Substitutions in a minibinder against an AbiEi antitoxin domain protein

The target was the AbiEi antitoxin C-terminal domain-containing protein from the Patescibacteria group.

Target sequence: MKLLNLHLVEEKLLELNIKIFTPAEFKVIFGVSKRAVQGFLNYNTKKGAFVHLRKGLYGLKRSPPNEFVLANRAYSPSYLSLDSALAYYNLIPETVYSITSVTTRPTREFKMNNLAYKYRKIKKEAFTGYEPKKIGGQIIYIAVPEKAVADFLYFVSLGKQTFNDRLKIEEINKTKLFQYLKLFKQKRLITFANRFLKNDR

Starting binder sequence: MTEEEKKERKEEAKRNIYAIIRVFKELLEDFKFYIKGEIDLELLEKHVKVRAEEAEELLKKVEKNLKIIESD

The two are predicted to dock like this:
């Protein structure tokens, strides 16, 4: 049975460009027993070499992952949306200090690497309007501009998101926006969105 | 080619092989989501297209490095 050495493990993970991993992935990479993996991860997480990001997910302290990659990986299926996507497209001027996503799974929040990762549930019929993008050689799923606005307005209409009067809503395709809004199947959302578009915000 | 250069090409190929394994694991998760009804066929197709392109690019890099190593 191979002995795990932290220095060699860290160097191997860096060589392989592996920034986040599960215990199962670690077992495959290093060819050790499940019990050896668990002991090694527990010990070296306590020593600060590894970070326990959430249940079943670990990272290297030395080489933190991109926040959007981590967001997609930590709670799936999901895509980046809301404030994170709005900021990504420069549709709002704010610096965003939490990472925001939508999911078909229950609404959840995690704190990982001192950032809040927020996931809001939407119905399966509205779970669309995202595209893959490459960030640092990795694929993330992020809402297109119109869907990021649609998701945002949906939660504003529910009273679960504060409206942002600096939202550059004029910069998006209104036809696409309303096509996405209709997926939520809520007449009030359409009426609500029309009022904001008329108010020149 | 030097032995150091050959070693570096082997390590790059290894990095790309593990990236390919990651891509296949992500594809398996996409199929599981489809089977569970969490994503529909249109979304599954979108995921598969981008993952297949990613895997092909990585595989070409692995094949290039191995071919160069073997031709030395």
């Amino acid at each position: 049975m191979k002995l795990l050495n932290l220095h060699l493990v860290e160097e191997k993970l860096l060589e392989l460009n592996i920034k986040i991993f599960t215990p199962a992935e670690f077992k495959v990479i290093f060819g050790v027993s499940k019990r050896a993996v668990q002991g090694f991860l527990n010990y070296n997480t306590k020593k600060g070499a590894f970070v326990h990001l959430r249940k079943g997910l670990y990272g290297l302290k030395r080489s933190p992952p991109n926040e959007f990659v981590l967001a997609n990986r930590a709670y799936s299926p999901s895509y980046l949306s809301l404030d994170s996507a709005l900021a990504y497209y420069n549709l709002i001027p704010e610096t965003v200090y939490s990472i925001t996503s939508v999911t078909t799974r229950p609404t959840r929040e995690f704190k990982m690497n001192n950032l809040a990762y927020k996931y809001r549930k939407i119905k399966k019929e509205a779970f669309t309007g995202y595209e893959p993008k490459k960030i640092g050689g990795q694929i993330i799923y992020i809402a297109v501009p119109e869907k990021a606005v649609a998701d945002f307005l949906y939660f504003v209409s529910l009273g679960k998101q504060t409206f942002n009067d600096r939202l550059k809503i004029e910069e998006i395709n209104k036809t696409k926006l309303f096509q996405y809004l209709k997926l939520f199947k809520q007449k009030r959302l359409i009426t609500f969105a029309n009022r904001f578009l008329k108010n020149d915000r | 080619m030097t032995e150091e250069e050959k070693k570096e090409r082997k390590e790059e190929a290894k990095r790309n092989i593990y990236a390919i394994i990651r891509v296949f694991k992500e594809l398996l998760e996409d199929f599981k989501f489809y089977i569970k009804g969490e994503i529909d066929l249109e979304l599954l197709e979108k995921h598969v297209k981008v993952r297949a392109e990613e895997a092909e690019e990585l595989l070409k890099k692995v094949e290039k490095n191995l071919k160069i190593i073997e031709s030395d």

All structures and binding changes were computed with a prediction model rather than measured in experiments.

1. The first candidate, H47T, was predicted to weaken binding relative to the starting design. In the binder's second helix, H47 had rested against the target's Y130 and Y141 and formed a hydrogen bond with Y130. With threonine, the binder could not be placed reliably, perhaps because this short side chain could not reach the tyrosines.

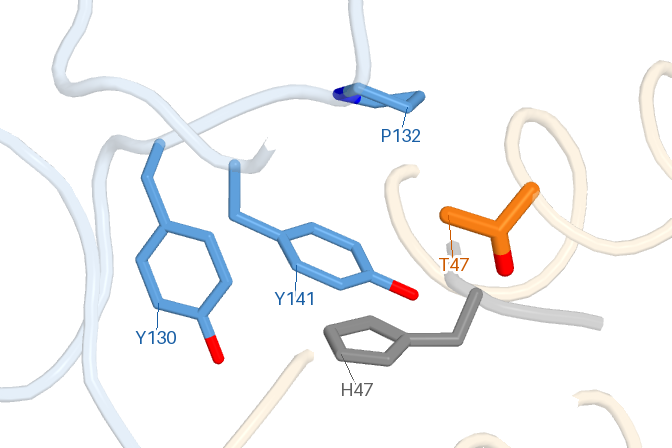
H47T is shown with the old side chain in gray, the new one in orange, and target residues Y130, P132 and Y141 in blue. The close-ups each come from a single predicted structure, whose polar contacts are dashed; only those that persist from model to model count as bonds in the text.

2. G37W, in the loop between the binder's helices, lowered computed binding. The glycine had only grazed the target's K124, and the tryptophan candidate gave no dependable complex. Glycine permits backbone turns that other residues resist, which may have mattered here.

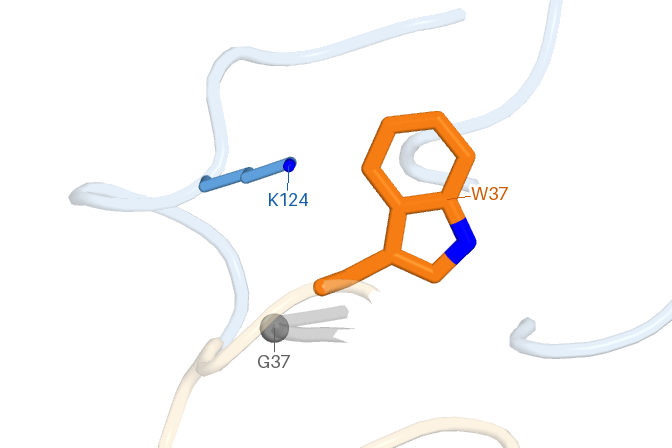
G37W is overlaid on the earlier design's pose, near target residue K124.

3. With F33K, in the first helix, the modelled interaction got weaker. The phenylalanine had lain against S76 and P77 in a target loop, whereas lysine left the binder's position uncertain. Aromatic rings pair well with proline, and a flexible, charged side chain was probably a poor replacement.

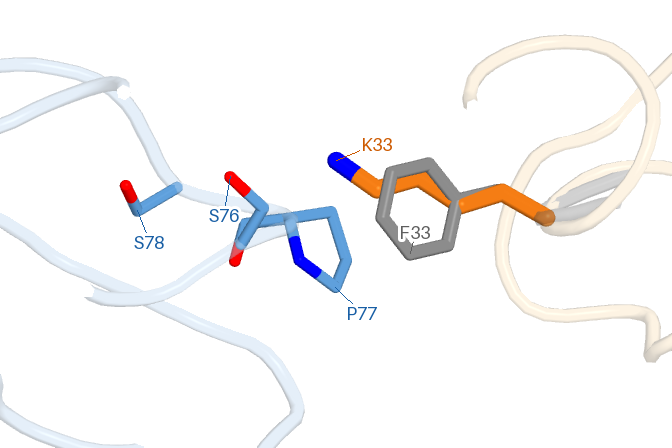
F33K is overlaid on the earlier design's pose, beside target residues S76, P77 and S78.

4. Y18N, also in the first helix, was predicted to weaken binding. The tyrosine had touched the target's L16 and I29, and no trustworthy arrangement emerged with asparagine. A short, polar side chain likely offered little to these hydrophobic residues.

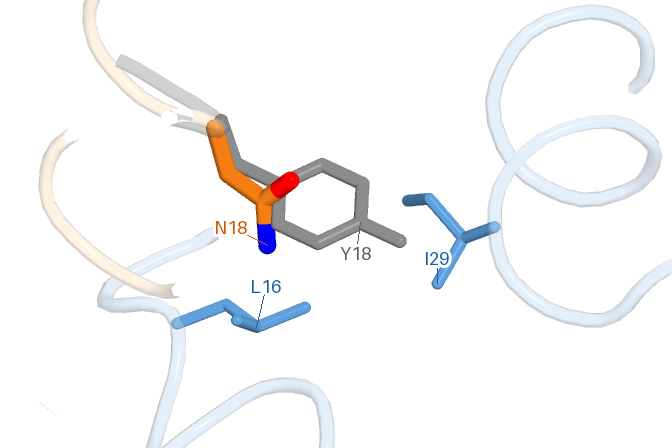
Y18N is overlaid on the earlier design's pose, with target residues L16 and I29.

5. The loop substitution E38Q left computed binding about the same. Glutamate had formed a hydrogen bond with the target's T104, while glutamine leaned against the target's P77 instead. The exchange appeared roughly even, and the starting design remained the best so far.

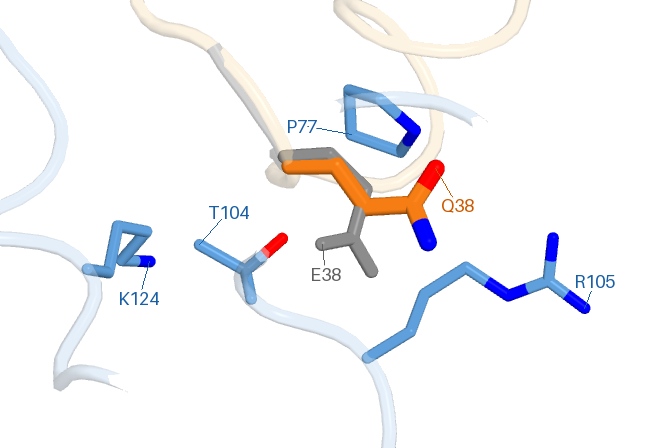
E38Q is shown among target residues P77, T104, R105 and K124.

6. E26L, in the first helix, was predicted to strengthen binding. Glutamate had made no lasting target contact, but leucine settled against the target's R73, whose carbon chain can accommodate a nonpolar neighbour. Elsewhere, binder R22 met target I18, and binder E11 was no longer near the like-charged target E15. Binder R15 and Y18 left target L16, with R15 moving against the positive target K12. The gain may have reflected both the new contact and these shifts. This candidate became the best design so far.

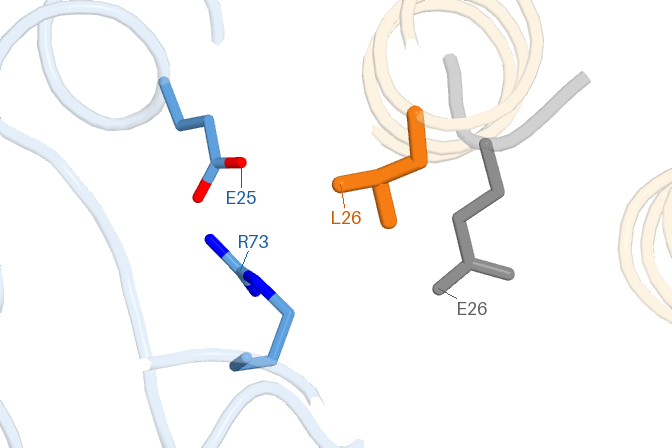
E26L is shown with target residues E25 and R73.

7. F33S, made on the E26L design, sent computed binding sharply down. Where the ring had covered the target's S76 and P77, serine only brushed P77. Binder E38 also gave up its hydrogen bond to target T104 and came against P77. Together with F33K, this suggested that the site needed a large nonpolar surface.

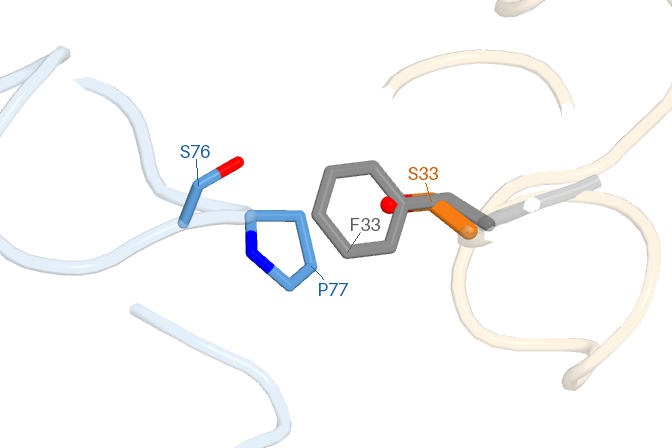
F33S is shown beside target residues S76 and P77.

8. With H47L, the modelled interaction got much weaker. Histidine had supplied a hydrogen bond to target Y130 and contact with both Y130 and Y141, while leucine yielded no reliable placement. Hydrophobic bulk of similar size apparently could not stand in for a flat, polar ring.

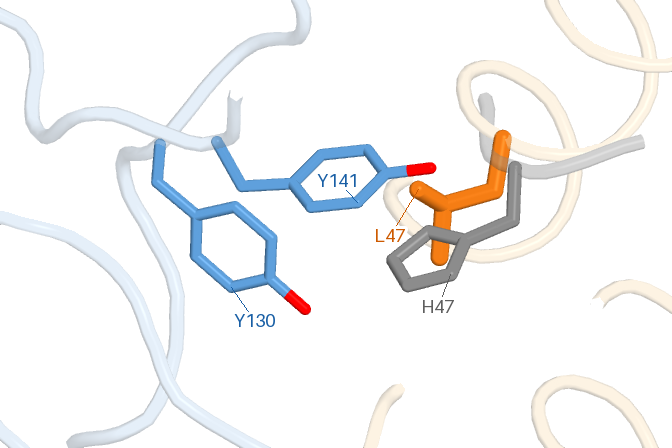
H47L is shown with target residues Y130 and Y141.

9. L43Y, in the second helix, was predicted to weaken binding greatly. Leucine had nestled against the target's T128 and Y130. The tyrosine candidate's structure was too uncertain to interpret, though a larger, rigid ring may have crowded that spot.

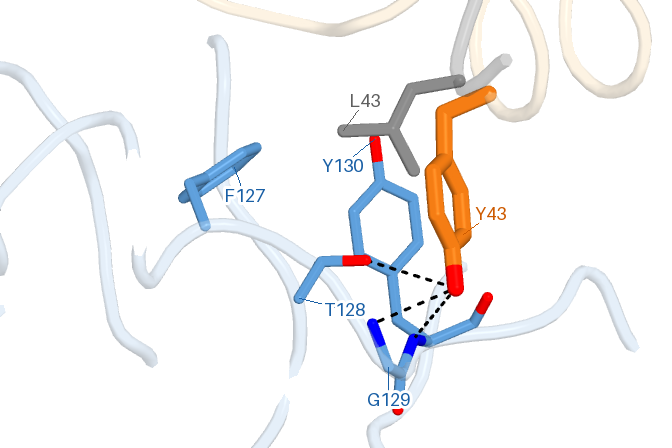
L43Y is shown alongside target residues F127, T128, G129 and Y130.

10. E54M, farther along the second helix, made computed binding fall steeply. Glutamate had touched the target's I139, and with methionine the binder found no dependable position. That contact did not explain the loss, since methionine would ordinarily suit an isoleucine neighbour.

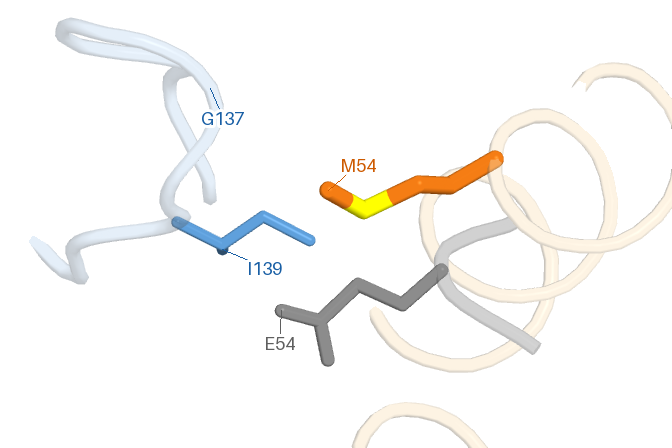
E54M is shown near target residues G137 and I139.

11. With R15L, in the first helix, the modelled interaction got stronger. Arginine had lain against the target's K12, bringing like charges together. Leucine kept that contact without the charge and also reached the target's L16. Less repulsion and better hydrophobic contact probably both helped. The best design so far now carried E26L and R15L.

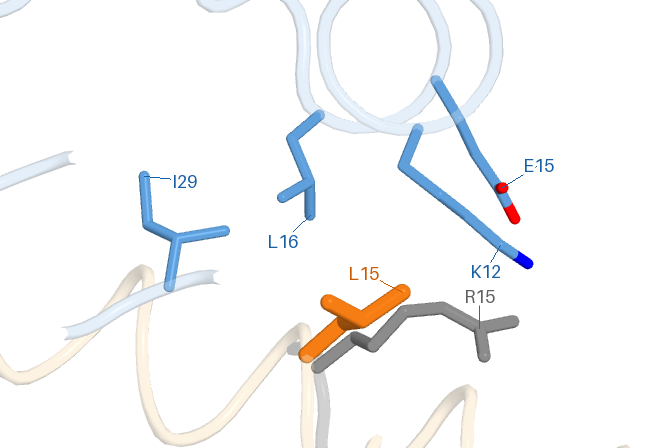
R15L is shown among target residues K12, E15, L16 and I29.

12. The loop substitution G37A was predicted to weaken binding severely. Glycine had made only glancing contact with target K124, yet alanine left the complex unresolved. Since both a methyl group and a tryptophan side chain were disfavored, the likely cause was a loop shape that depended on glycine.

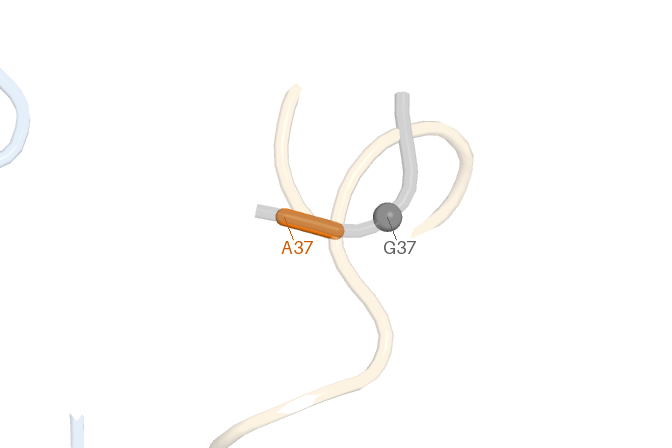
G37A is overlaid on the earlier design's pose, with no target residue close enough to draw.

13. I39L, in the same loop, left the modelled interaction essentially unchanged. Both isomers rested on the target's F127, suggesting that either hydrophobic shape served. Binder E11 gained a salt bridge to target K12 and binder L43 reached F127, while binder E54 lost touch with target I139. The substitution was not kept.

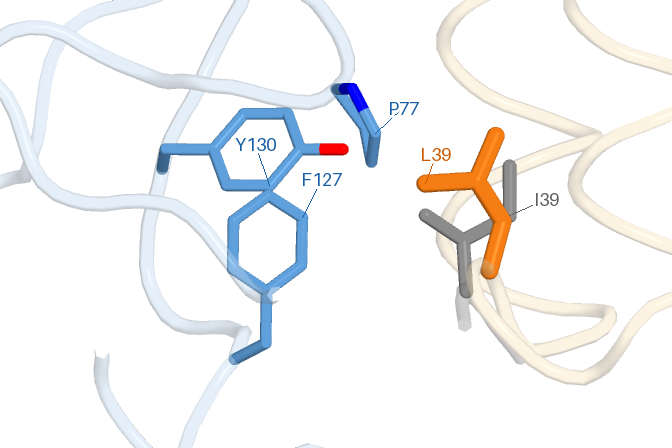
I39L is shown with target residues P77, F127 and Y130.

14. With V50I, in the second helix, computed binding held about level. Valine had contacted the target's P132 and I139, and isoleucine retained both while extending to the target's K134. There seemed to be room for the extra carbon but little benefit from it, so valine stayed.

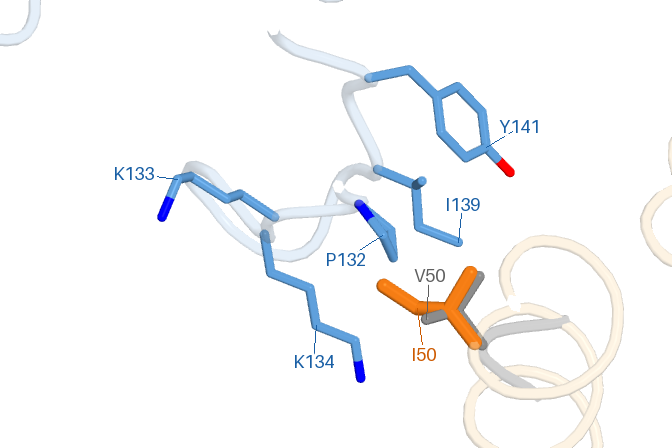
V50I is shown among target residues P132, K133, K134, I139 and Y141.

15. Y18K, in the first helix, was predicted to strengthen binding. Tyrosine by then lay against the target's V28 and I29, and lysine did the same. Its long carbon chain may have provided a surface that the shorter asparagine could not. Elsewhere, binder A19 met target L16 and the backbone of binder K36 formed a hydrogen bond with target K124, while binder L26 left target R73. With the local partners unchanged, the gain may have come from this wider adjustment. Y18K joined E26L and R15L in the best design so far.

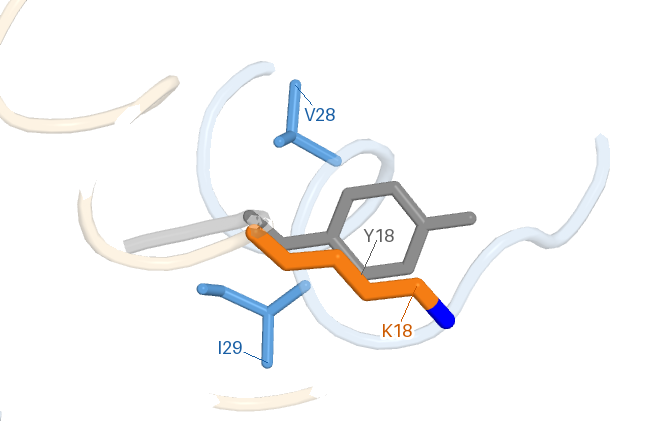
Y18K is shown beside target residues V28 and I29.

16. With R22Y, also in the first helix, computed binding went down. Arginine had contacted the target's I18 and E25, with a salt bridge to E25 and a hydrogen bond to the backbone of target I20. Tyrosine preserved all but the salt bridge and replaced a like-charge approach to target R73 with a hydrogen bond. Binder L26 also regained R73, while binder K25 lost target V28. Losing the salt bridge probably outweighed the additions, and arginine was retained.

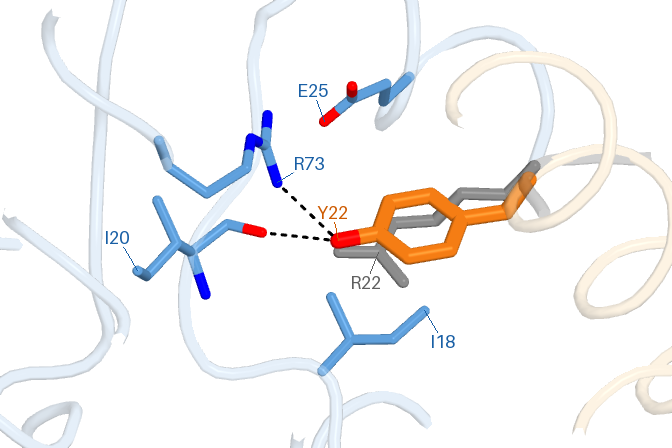
R22Y is shown with target residues I18, I20, E25 and R73.

17. H47Y made the modelled interaction far weaker. In the best design so far, histidine lay against the target's Y130 and Y141 and formed hydrogen bonds with both. Tyrosine gave no credible complex. Although it too is aromatic and can form hydrogen bonds, it was presumably too long to reproduce that geometry.

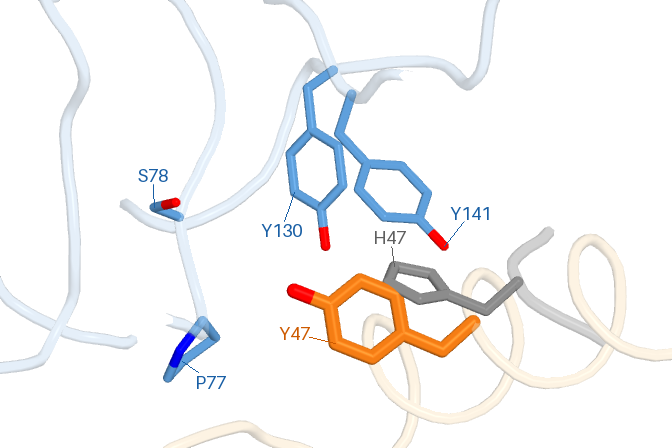
H47Y is shown among target residues P77, S78, Y130 and Y141.

The best design overall was candidate 15, which combined R15L, Y18K and E26L. It was predicted to bind far more strongly than the starting design, and its interface was modelled with confidence.

Final binder sequence: MTEEEKKERKEEAKLNIKAIIRVFKLLLEDFKFYIKGEIDLELLEKHVKVRAEEAEELLKKVEKNLKIIESD

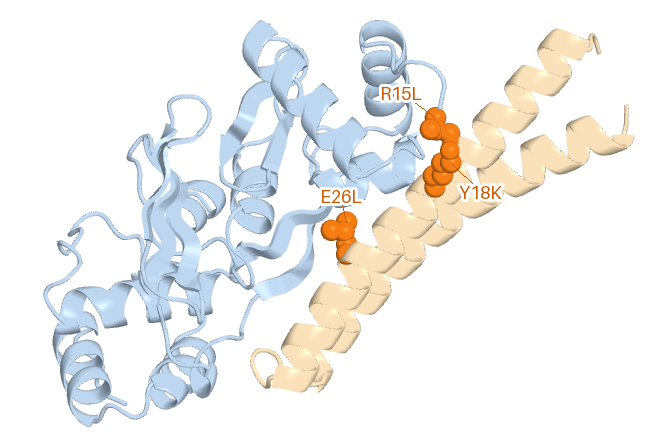
The whole final complex is shown with the target in pale blue, the binder in pale orange, and the side chains changed by R15L, Y18K and E26L as orange spheres.

Along the binder's first helix, the predictions favored leucine over arginine at position 15, beside target K12 and L16. Position 18 suited a long side chain across target V28 and I29, with lysine ahead of tyrosine and asparagine behind. Arginine was preferred to tyrosine at 22, where it paired with target E25. Leucine did better than glutamate at 26, although its contact with target R73 was absent from the final model. Position 33 favored an aromatic ring against target S76 and P77.

In the loop and second helix, the predictions favored glycine at 37, leucine at 43 against target T128 and Y130, histidine at 47 against target Y130 and Y141, and, for unclear reasons, glutamate at 54. There was some latitude for glutamate or glutamine at 38, and for branched hydrophobic residues at 39 and 50. The changes to avoid, by these predictions, were a small polar or charged residue at 33, any added side chain at 37, a bulky ring at 43, methionine at 54, and replacements for H47 that matched only its size, polarity or aromatic character.